The target was phospholipid scramblase from Anura.

Target sequence: MTSPENKPSLEQPPSYSTIAPYAPPDQYPPVAQHLTTPIKGAIPGSEFLTQINQLSIREKFKVSQGWGRSFDVLTSDGQRIFQAEQNAHCCGPLFDVNIRDNSGNEVMVFMDSCKCSCSREMEVYWPQGHTVGYVTVHWNQMVTHMSVLNSTKQTVLLILGPSFRSAIFGSSCFEVKSTDEQHVVGAIRNENESVTVSFPLDLDVAIKAVLLGASFYLETIIYHQRRNVQRQRRRT

Starting binder: MTEKELIAALIAILEEIDEGIKDEIDDIEEAMAAIRAAGQAGTPAGKAELARLKAQWEGKVEQHRRIFPYYEKLLEMQ

A model of the two together, with the target as the first chain:
Amino acid sequence: MTSPENKPSLEQPPSYSTIAPYAPPDQYPPVAQHLTTPIKGAIPGSEFLTQINQLSIREKFKVSQGWGRSFDVLTSDGQRIFQAEQNAHCCGPLFDVNIRDNSGNEVMVFMDSCKCSCSREMEVYWPQGHTVGYVTVHWNQMVTHMSVLNSTKQTVLLILGPSFRSAIFGSSCFEVKSTDEQHVVGAIRNENESVTVSFPLDLDVAIKAVLLGASFYLETIIYHQRRNVQRQRRRT
Amino acid sequence: MTEKELIAALIAILEEIDEGIKDEIDDIEEAMAAIRAAGQAGTPAGKAELARLKAQWEGKVEQHRRIFPYYEKLLEMQ
């Protein structure tokens, strides 16, 4: 009873070797080579993320600062590696998050791509002006369903979990899955006023950044939904 | 009441005030959304009401900015 050898491989990763010997940006024409190289997964200055399999998002203050919400982004050992600022907006949800390193330099931007105040897609930049991926939200009353896309808009992961309405009660967990839905490779967990995302160490660093963006998007939706429910309960 | 207990009580009061301001902001945003959902955003009356609500929204945001330094100072005293 031998398995047939005609099952196709579901994974066709491109060869990594064409970018491995690439030198740092300060070599002879390094900026021009980076700008002309068509390799989408190589983000200058992102090499530290290869050593990270978990990030946590924690709001800095319970009391608002007036212009928006501020967050720390922490590694699993509690070290802050990024600070984030989300702007306050008067007219509906506009998702606009700026990520800075500990020196204050902007590194990532997460931004809604819908102009008509209807948001179904978030774009992830690293740095600003360079798209490394997208998150697409598929609204459903029964479940949370999001797609993680690379810079060429190919779906590479799914995020599945409870509906936003049910996610506001205590802790919630959203599974990060392969596109065939057969393998859980990580999770986004919302608990104790923090959101924690986990992923494999060997995940492409661009996709780690996109998963961080998805985690901020989930935090924001759950935050506002929780407030809506609490406000309605105070009225009764 | 110890000094530490008094400081914690003051922090809790500021957090409760901030929650009230957030609820007022949510109410303003809900009212603006209702005008848009009714198709009234382009009418003269709807435009006037949206402008009034936006000014109220900005005032509430300024209330957050005014209380935050006191909250931050109390956190440093813990």
């Amino acid at each position: 009873m031998t398995s047939p050898e005609n099952k196709p491989s579901l994974e066709q990763p491109p060869s990594y070797s064409t970018i491995a010997p690439y030198a740092p940006p300060d070599q002879y024409p390094p900026v021009a080579q980076h700008l002309t190289t068509p390799i989408k997964g190589a983000i200058p200055g992102s090499e530290f993320l290869t050593q990270i399999n978990q990030l946590s998002i924690r709001e800095k203050f319970k009391v608002s600062q007036g212009w928006g919400r501020s967050f720390d982004v922490l590694t699993s050992d509690g070290q802050r590696i990024f600070q984030a600022e989300q702007n306050a907006h008067c007219c509906g949800p506009l998702f606009d998050v700026n990520i800075r390193d500990n020196s204050g330099n902007e590194v990532m931007v997460f931004m809604d791509s819908c102009k008509c105040s209807c948001s179904r897609e978030m774009e992830v930049y690293w740095p600003q002006g360079h798209t490394v991926g997208y998150v697409t939200v598929h609204w459903n009353q029964m479940v949370t369903h999001m797609s993680v896309l690379n810079s060429t808009k190919q779906t590479v992961l799914l995020i599945l979990g409870p509906s936003f309405r049910s996610a506001i009660f205590g802790s919630s967990c959203f599974e990060v899955k392969s596109t065939d839905e057969q393998h859980v490779v990580g999770a986004i967990r919302n608990e104790n006023e923090s959101v924690t995302v986990s992923f494999p160490l060997d995940l492409d660093v661009a996709i780690k950044a996109v998963l961080l963006g998805a985690s901020f998007y989930l935090e924001t939706i759950i935050y506002h939904q929780r407030r809506n429910v609490q406000r309605q309960r105070r009225r009764t | 009441m110890t000094e530490k207990e008094l400081i914690a009580a003051l922090i809790a009061i500021l957090e409760e005030i901030d929650e009230g301001i957030k609820d007022e902001i949510d109410d303003i945003e809900e009212a603006m959304a209702a005008i848009r959902a009714a198709g009234q955003a382009g009418t003269p009356a709807g435009k006037a009401e949206l402008a009034r609500l936006k000014a109220q929204w900005e005032g509430k945001v300024e209330q957050h900015r005014r209380i935050f330094p006191y909250y931050e100072k109390l956190l440093e005293m813990q």

All structures and binding changes here were computed predictions, not laboratory measurements.

Binding was first modelled for aspartate 18 to leucine, tryptophan 57 to alanine and arginine 65 to aspartate, which together hurt it badly. The binder's Asp18 had hydrogen-bonded to the backbone of target Ser64, and its Trp57 had rested on target Ala88, His89 and Cys90. Neither replacement could plausibly do the same job, but the mutant could not be placed reliably, and no mutation could be singled out. The starting binder remained the working design.

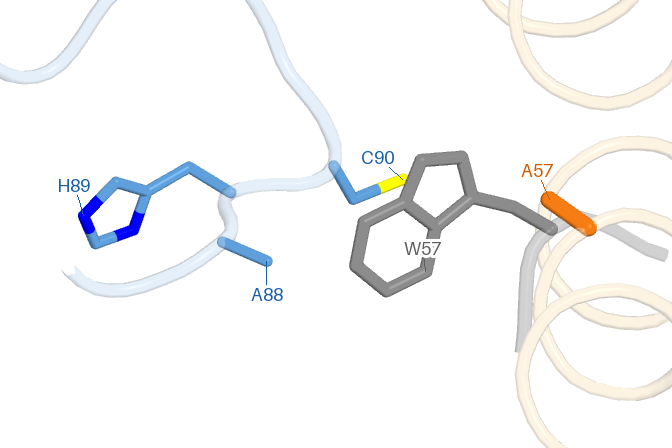
Tryptophan 57 to alanine, overlaid on the earlier pose, with the old side chain gray, the new one orange and target Ala88, His89 and Cys90 blue. Dashes in these pictures mark polar contacts in a single prediction; the text counts only contacts that most of the models share.

What phenylalanine 68 to arginine produced was weaker predicted binding. The ring, on the binder's second helix, had lain against target Phe61, Val63 and Gln65, whereas arginine only grazed target Phe61 and Ser64. This largely nonpolar patch of loop probably suited the ring better, and phenylalanine stayed.

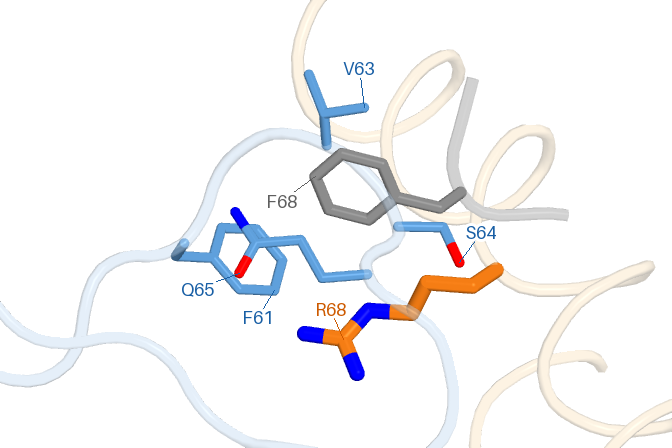
Phenylalanine 68 to arginine, with target Phe61, Val63, Ser64 and Gln65.

According to the prediction, glutamate 30 to tyrosine made the binder no better or worse at holding the target. This first-helix position traded a salt bridge with target Arg231 for packing against the same arginine, suggesting that its charge was dispensable. The mutation was not kept.

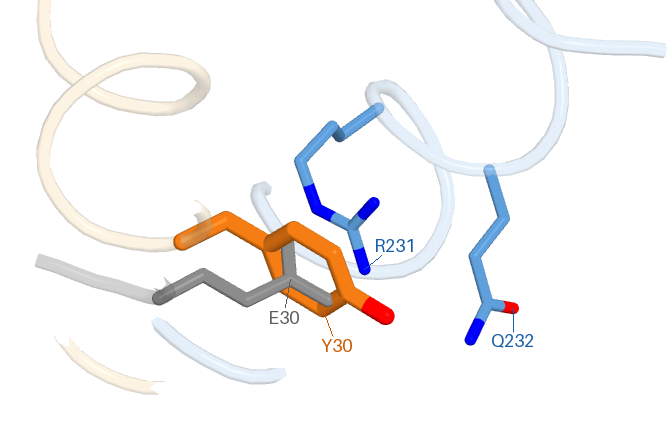
Glutamate 30 to tyrosine, with target Arg231 and Gln232.

Binding was evaluated for aspartate 27 to histidine, which was predicted to hurt it. Here too, a salt bridge to target Arg231 gave way to packing, and the binder's Tyr71 also lost its hydrogen bond to the backbone of target Lys62. Charge seemed to matter more here than one helical turn along, and aspartate was retained.

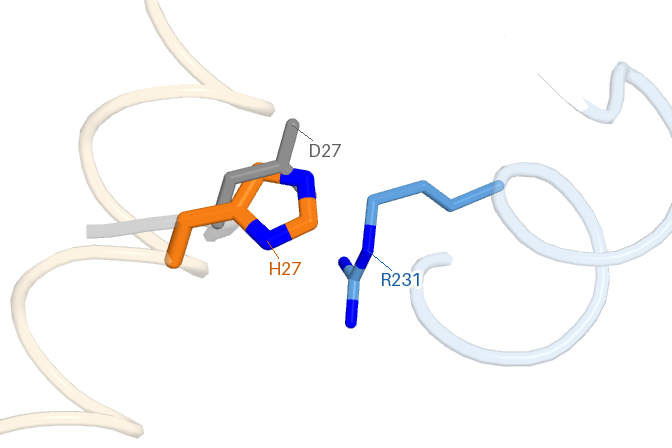
Aspartate 27 to histidine, with target Arg231.

Aspartate 26 to glutamate produced tighter predicted binding. Longer by one methylene, glutamate kept the salt bridges to target Arg227 and Arg231 while adding packing against target Trp67 and Arg227. The binder's Lys22 and Ile25 also settled against that tryptophan, and its Glu29 hydrogen-bonded to it. The extra reach apparently let one acid engage both the target's arginine-rich helix and its loop. This mutant became the working design.

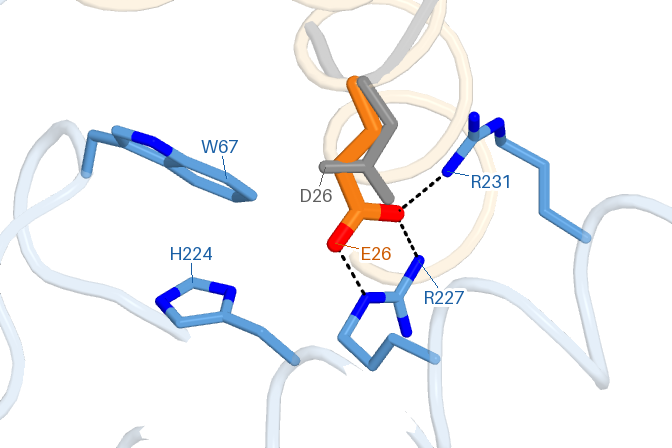
Aspartate 26 to glutamate, with target Trp67, His224, Arg227 and Arg231.

In the prediction, arginine 65 to phenylalanine made the binder worse at holding the target. The ring pressed on target Gly66, which arginine had only brushed, but the binder's Val61 lost its packing on that glycine and its His64 lost a hydrogen bond to the glycine's backbone. The ring may have crowded out its neighbours, and it was dropped.

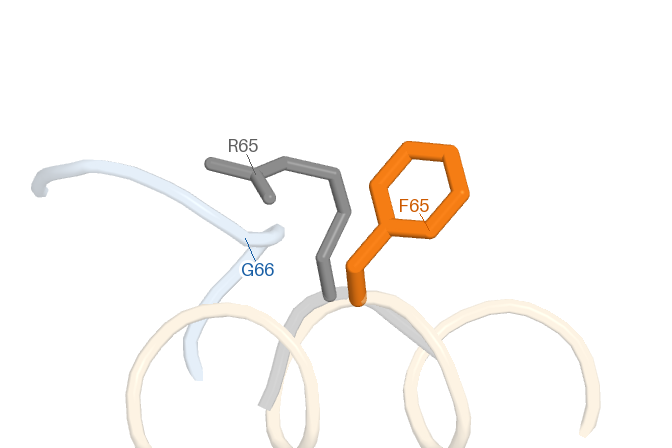
Arginine 65 to phenylalanine near target Gly66, with the old binder overlaid on the new pose.

Binding was modelled for glutamate 30 to valine, phenylalanine 68 to tyrosine and leucine 75 to phenylalanine, which together hurt it. Valine gave up the salt bridge to target Arg231. Both new rings still met target Phe61, but the hydrogen bond from binder Asp18 to target Ser64 disappeared. The effects could not be separated, and none of these mutations was kept.

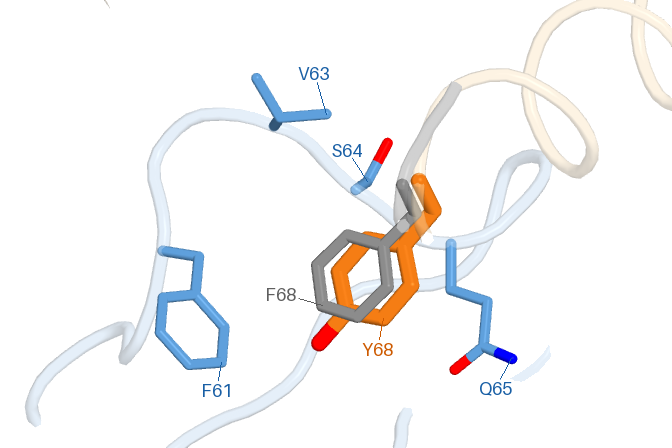
Phenylalanine 68 to tyrosine, with target Phe61, Val63, Ser64 and Gln65.

What aspartate 18 to tyrosine, aspartate 23 to glutamine and tyrosine 71 to alanine produced was far weaker predicted binding. The original side chains had supplied, respectively, a hydrogen bond to target Ser64, salt bridges to target Arg227 and Arg234, and packing on target Phe61 and Val63. No dependable complex emerged to show which loss mattered most, and the mutant was discarded.

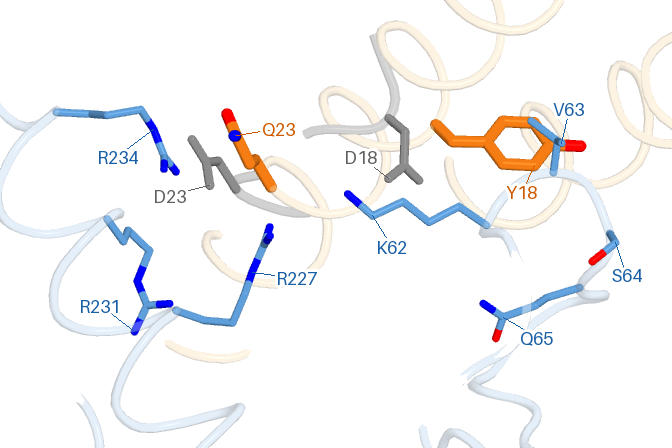
Aspartate 18 to tyrosine and aspartate 23 to glutamine, with target Lys62 through Gln65, Arg227, Arg231 and Arg234.

According to the prediction, phenylalanine 68 to leucine made the binder far worse at holding the target. Leucine still reached target Gln65 but no longer Phe61 or Val63, so hydrophobicity alone seemed unable to replace a broad, flat ring. The contacts did not clearly explain why the penalty exceeded arginine's. Phenylalanine stayed.

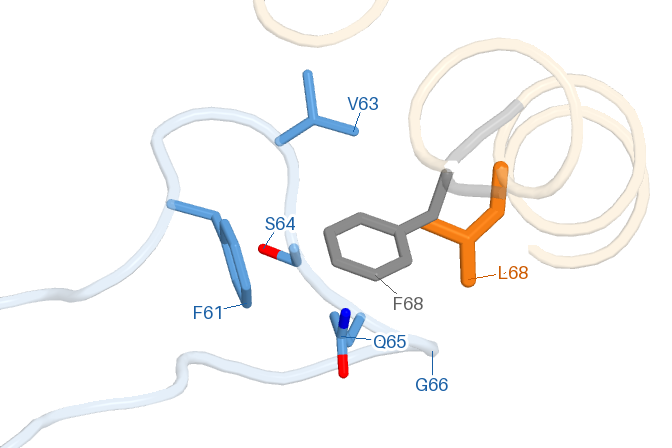
Phenylalanine 68 to leucine, with target Phe61 and Val63 through Gly66.

Binding was evaluated for tyrosine 71 to isoleucine, which was predicted to hurt it severely. Tyrosine had covered target Phe61 and Val63 from the second helix, while isoleucine made no lasting contact, and the binder's Glu15 and Asp18 lost their hold on the same loop. The shorter, branched side chain probably could not span the gap, and it was rejected.

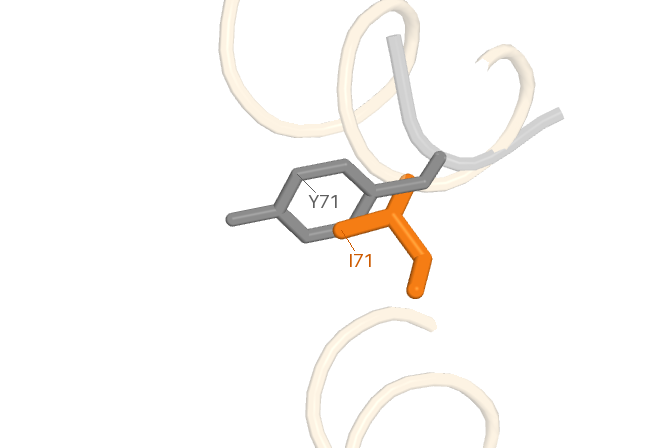
Tyrosine 71 to isoleucine, with the old binder overlaid on the new pose and no target residue near enough to draw.

Glutamate 19 to glycine, isoleucine 25 to leucine and glutamate 26 to aspartate together produced weaker predicted binding. Glycine forfeited a salt bridge to target Arg227, and the other two positions came away from target Trp67. This fitted the earlier gain from binder Glu26, though any of the three mutations could have contributed. The working design was unchanged.

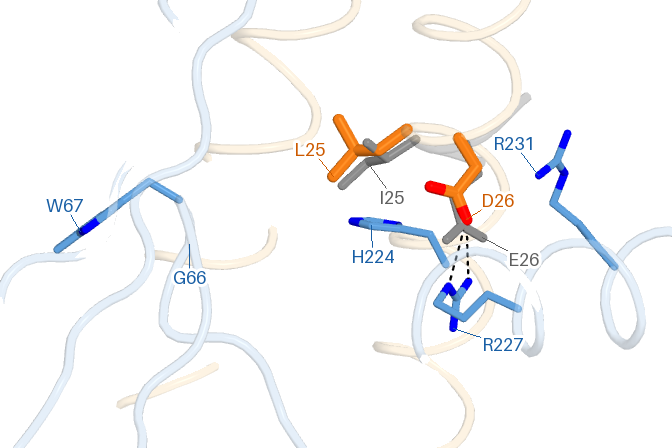
Glutamate 26 to aspartate and isoleucine 25 to leucine, with target Gly66, Trp67, His224, Arg227 and Arg231.

As modelled, tyrosine 71 to leucine left the binder much worse at holding the target. The mutant's placement was too uncertain for its contacts to be read. Taken with the isoleucine result, this suggested that target Phe61 and Val63 called for tyrosine's reach or aromatic face. Tyrosine stayed.

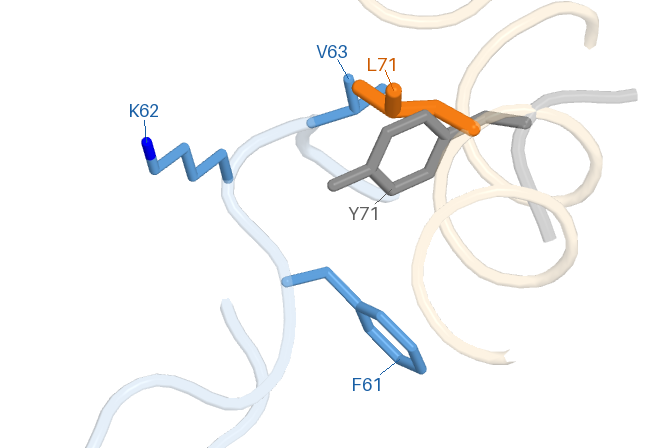
Tyrosine 71 to leucine, overlaid on the earlier pose, with target Phe61, Lys62 and Val63.

Binding was modelled for glutamate 29 to aspartate, which neither helped nor hurt it appreciably. The shorter acid lost the hydrogen bond to target Trp67 and merely skimmed that residue, implying that the bond contributed little. Glutamate was carried forward.

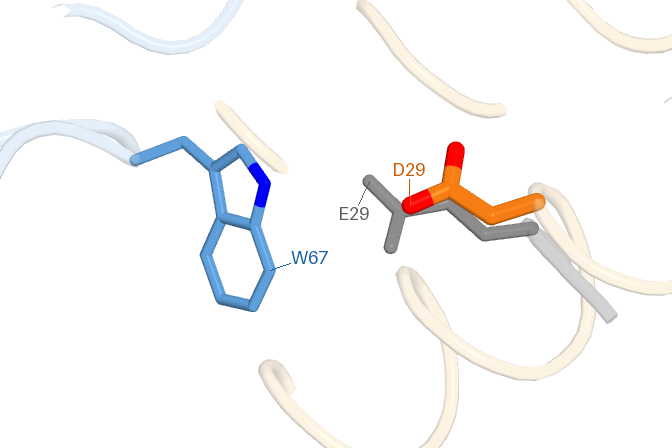
Glutamate 29 to aspartate, with target Trp67.

What glutamate 26 to alanine produced was weaker computed binding. Alanine still touched target Arg231, but lost the salt bridges and the packing on target Trp67 and Arg227. Since aspartate had also fallen short of glutamate, both charge and length probably counted here. Glutamate was retained.

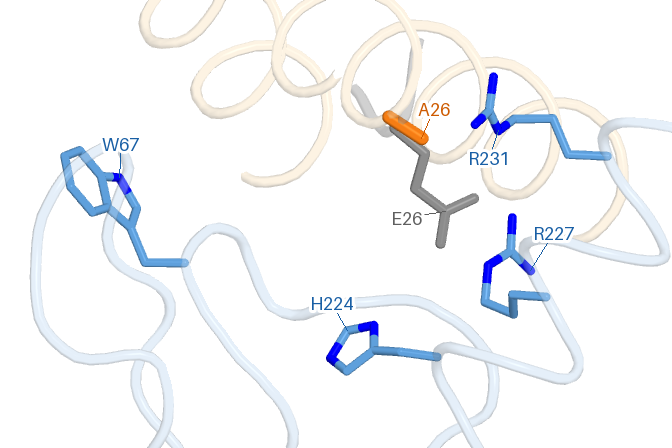
Glutamate 26 to alanine, with target Trp67, His224, Arg227 and Arg231.

According to the prediction, aspartate 18 to leucine, glutamate 26 to arginine and glutamate 72 to isoleucine made the binder far worse at holding the target. No trustworthy arrangement was found. Repulsion between the new arginine and target Arg227 and Arg231 was one plausible cause, and the loss of binder Asp18's hydrogen bond another. The binder's Glu72 had scarcely met target Phe61. All three mutations were dropped.

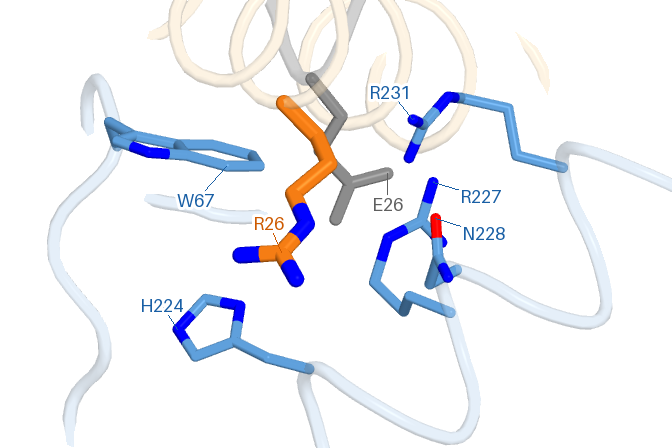
Glutamate 26 to arginine, overlaid on the earlier pose, with target Trp67, His224, Arg227, Asn228 and Arg231.

Binding was evaluated for histidine 64 to glutamine, which was predicted to help it. Histidine had lain against target Ser64, Gly66 and Trp67, hydrogen-bonding to the glycine's backbone. Glutamine instead packed against and hydrogen-bonded to target Ser64, while the binder's Lys22 and Ile25 left target Trp67. The flexible amide may have fitted the loop better, although the contacts alone did not explain the gain. This mutant became the working design.

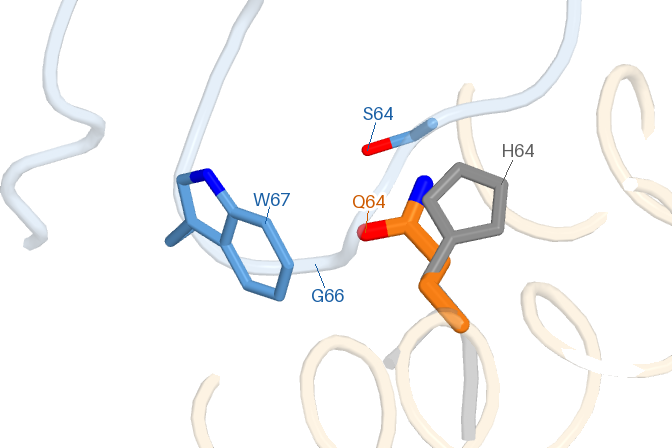
Histidine 64 to glutamine, with target Ser64, Gly66 and Trp67.

Glutamate 30 to aspartate produced essentially unaltered predicted binding. The shorter acid still formed the salt bridge to target Arg231. As with tyrosine earlier, the position appeared tolerant, and the mutation was not adopted.

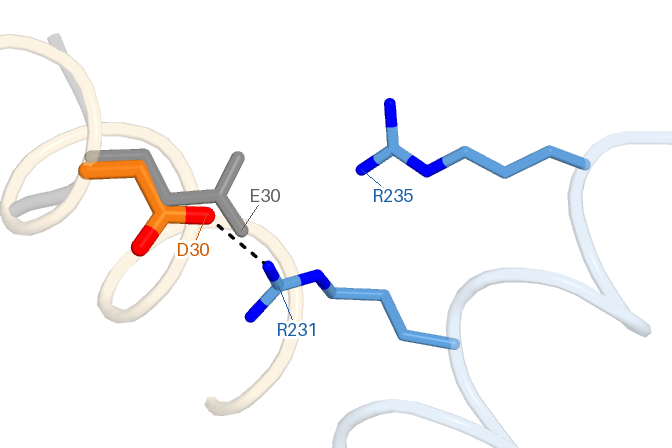
Glutamate 30 to aspartate, with target Arg231 and Arg235.

In the prediction, glutamate 29 to glutamine, tryptophan 57 to phenylalanine and valine 61 to lysine made the binder better at holding the target. Phenylalanine kept contact with target His89 and Cys90 and exchanged target Ala88 for Trp67. Lysine touched target Gly66, as valine had, and also reached Trp67, while the new glutamine made only glancing contacts. The binder's Lys22, Ile25 and Glu26 returned to that tryptophan, though its Gln64 lost the hydrogen bond to target Ser64. Fuller enclosure of target Trp67 was a likely reason for the gain, but no single mutation could be credited. All three were kept.

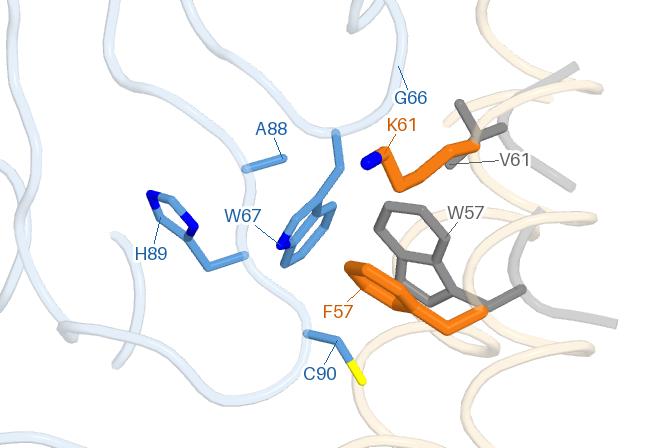
Tryptophan 57 to phenylalanine and valine 61 to lysine, with target Gly66, Trp67, Ala88, His89 and Cys90.

That mutant was the best design overall, with far better predicted binding than the starting binder. Its new residues were Glu26, Gln29, Phe57, Lys61 and Gln64.

Final binder: MTEKELIAALIAILEEIDEGIKDEIEDIQEAMAAIRAAGQAGTPAGKAELARLKAQFEGKKEQQRRIFPYYEKLLEMQ

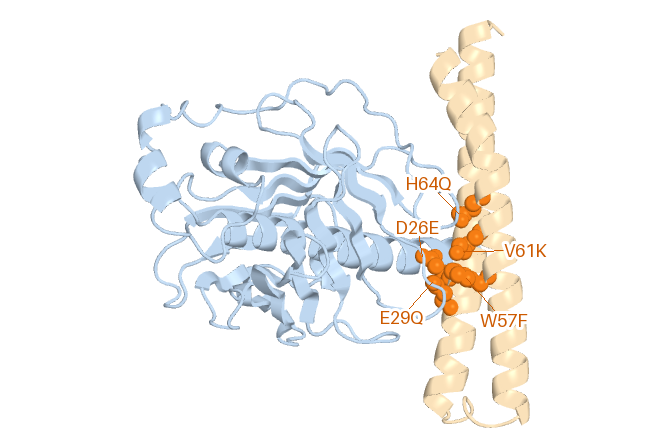
The final complex, with the target pale blue, the binder pale orange and side chains that differ from the start as orange spheres.

The predictions favored an acidic first helix facing the target's Arg227, Arg231, Arg234 and Arg235. The evidence was clearest for glutamate at binder position 26 and aspartate at 27. The binder's Glu19 and Asp23 also formed salt bridges and its Asp18 bonded to the target backbone, but these were only mutated in combinations. Binder positions 29 and 30 were more forgiving.

On the second helix, the predictions favored the aromatic rings of binder Phe68 and Tyr71 against the target loop around Phe61 and Val63, and glutamine over histidine at binder position 64. They also favored, as a group, side chains offering nonpolar surface to target Trp67: the binder's Lys22, Ile25, Glu26, Phe57 and Lys61. They disfavored aliphatic replacements at binder positions 68 and 71, arginine at 68, phenylalanine at 65, and loss of the negative charge at 26 or 27.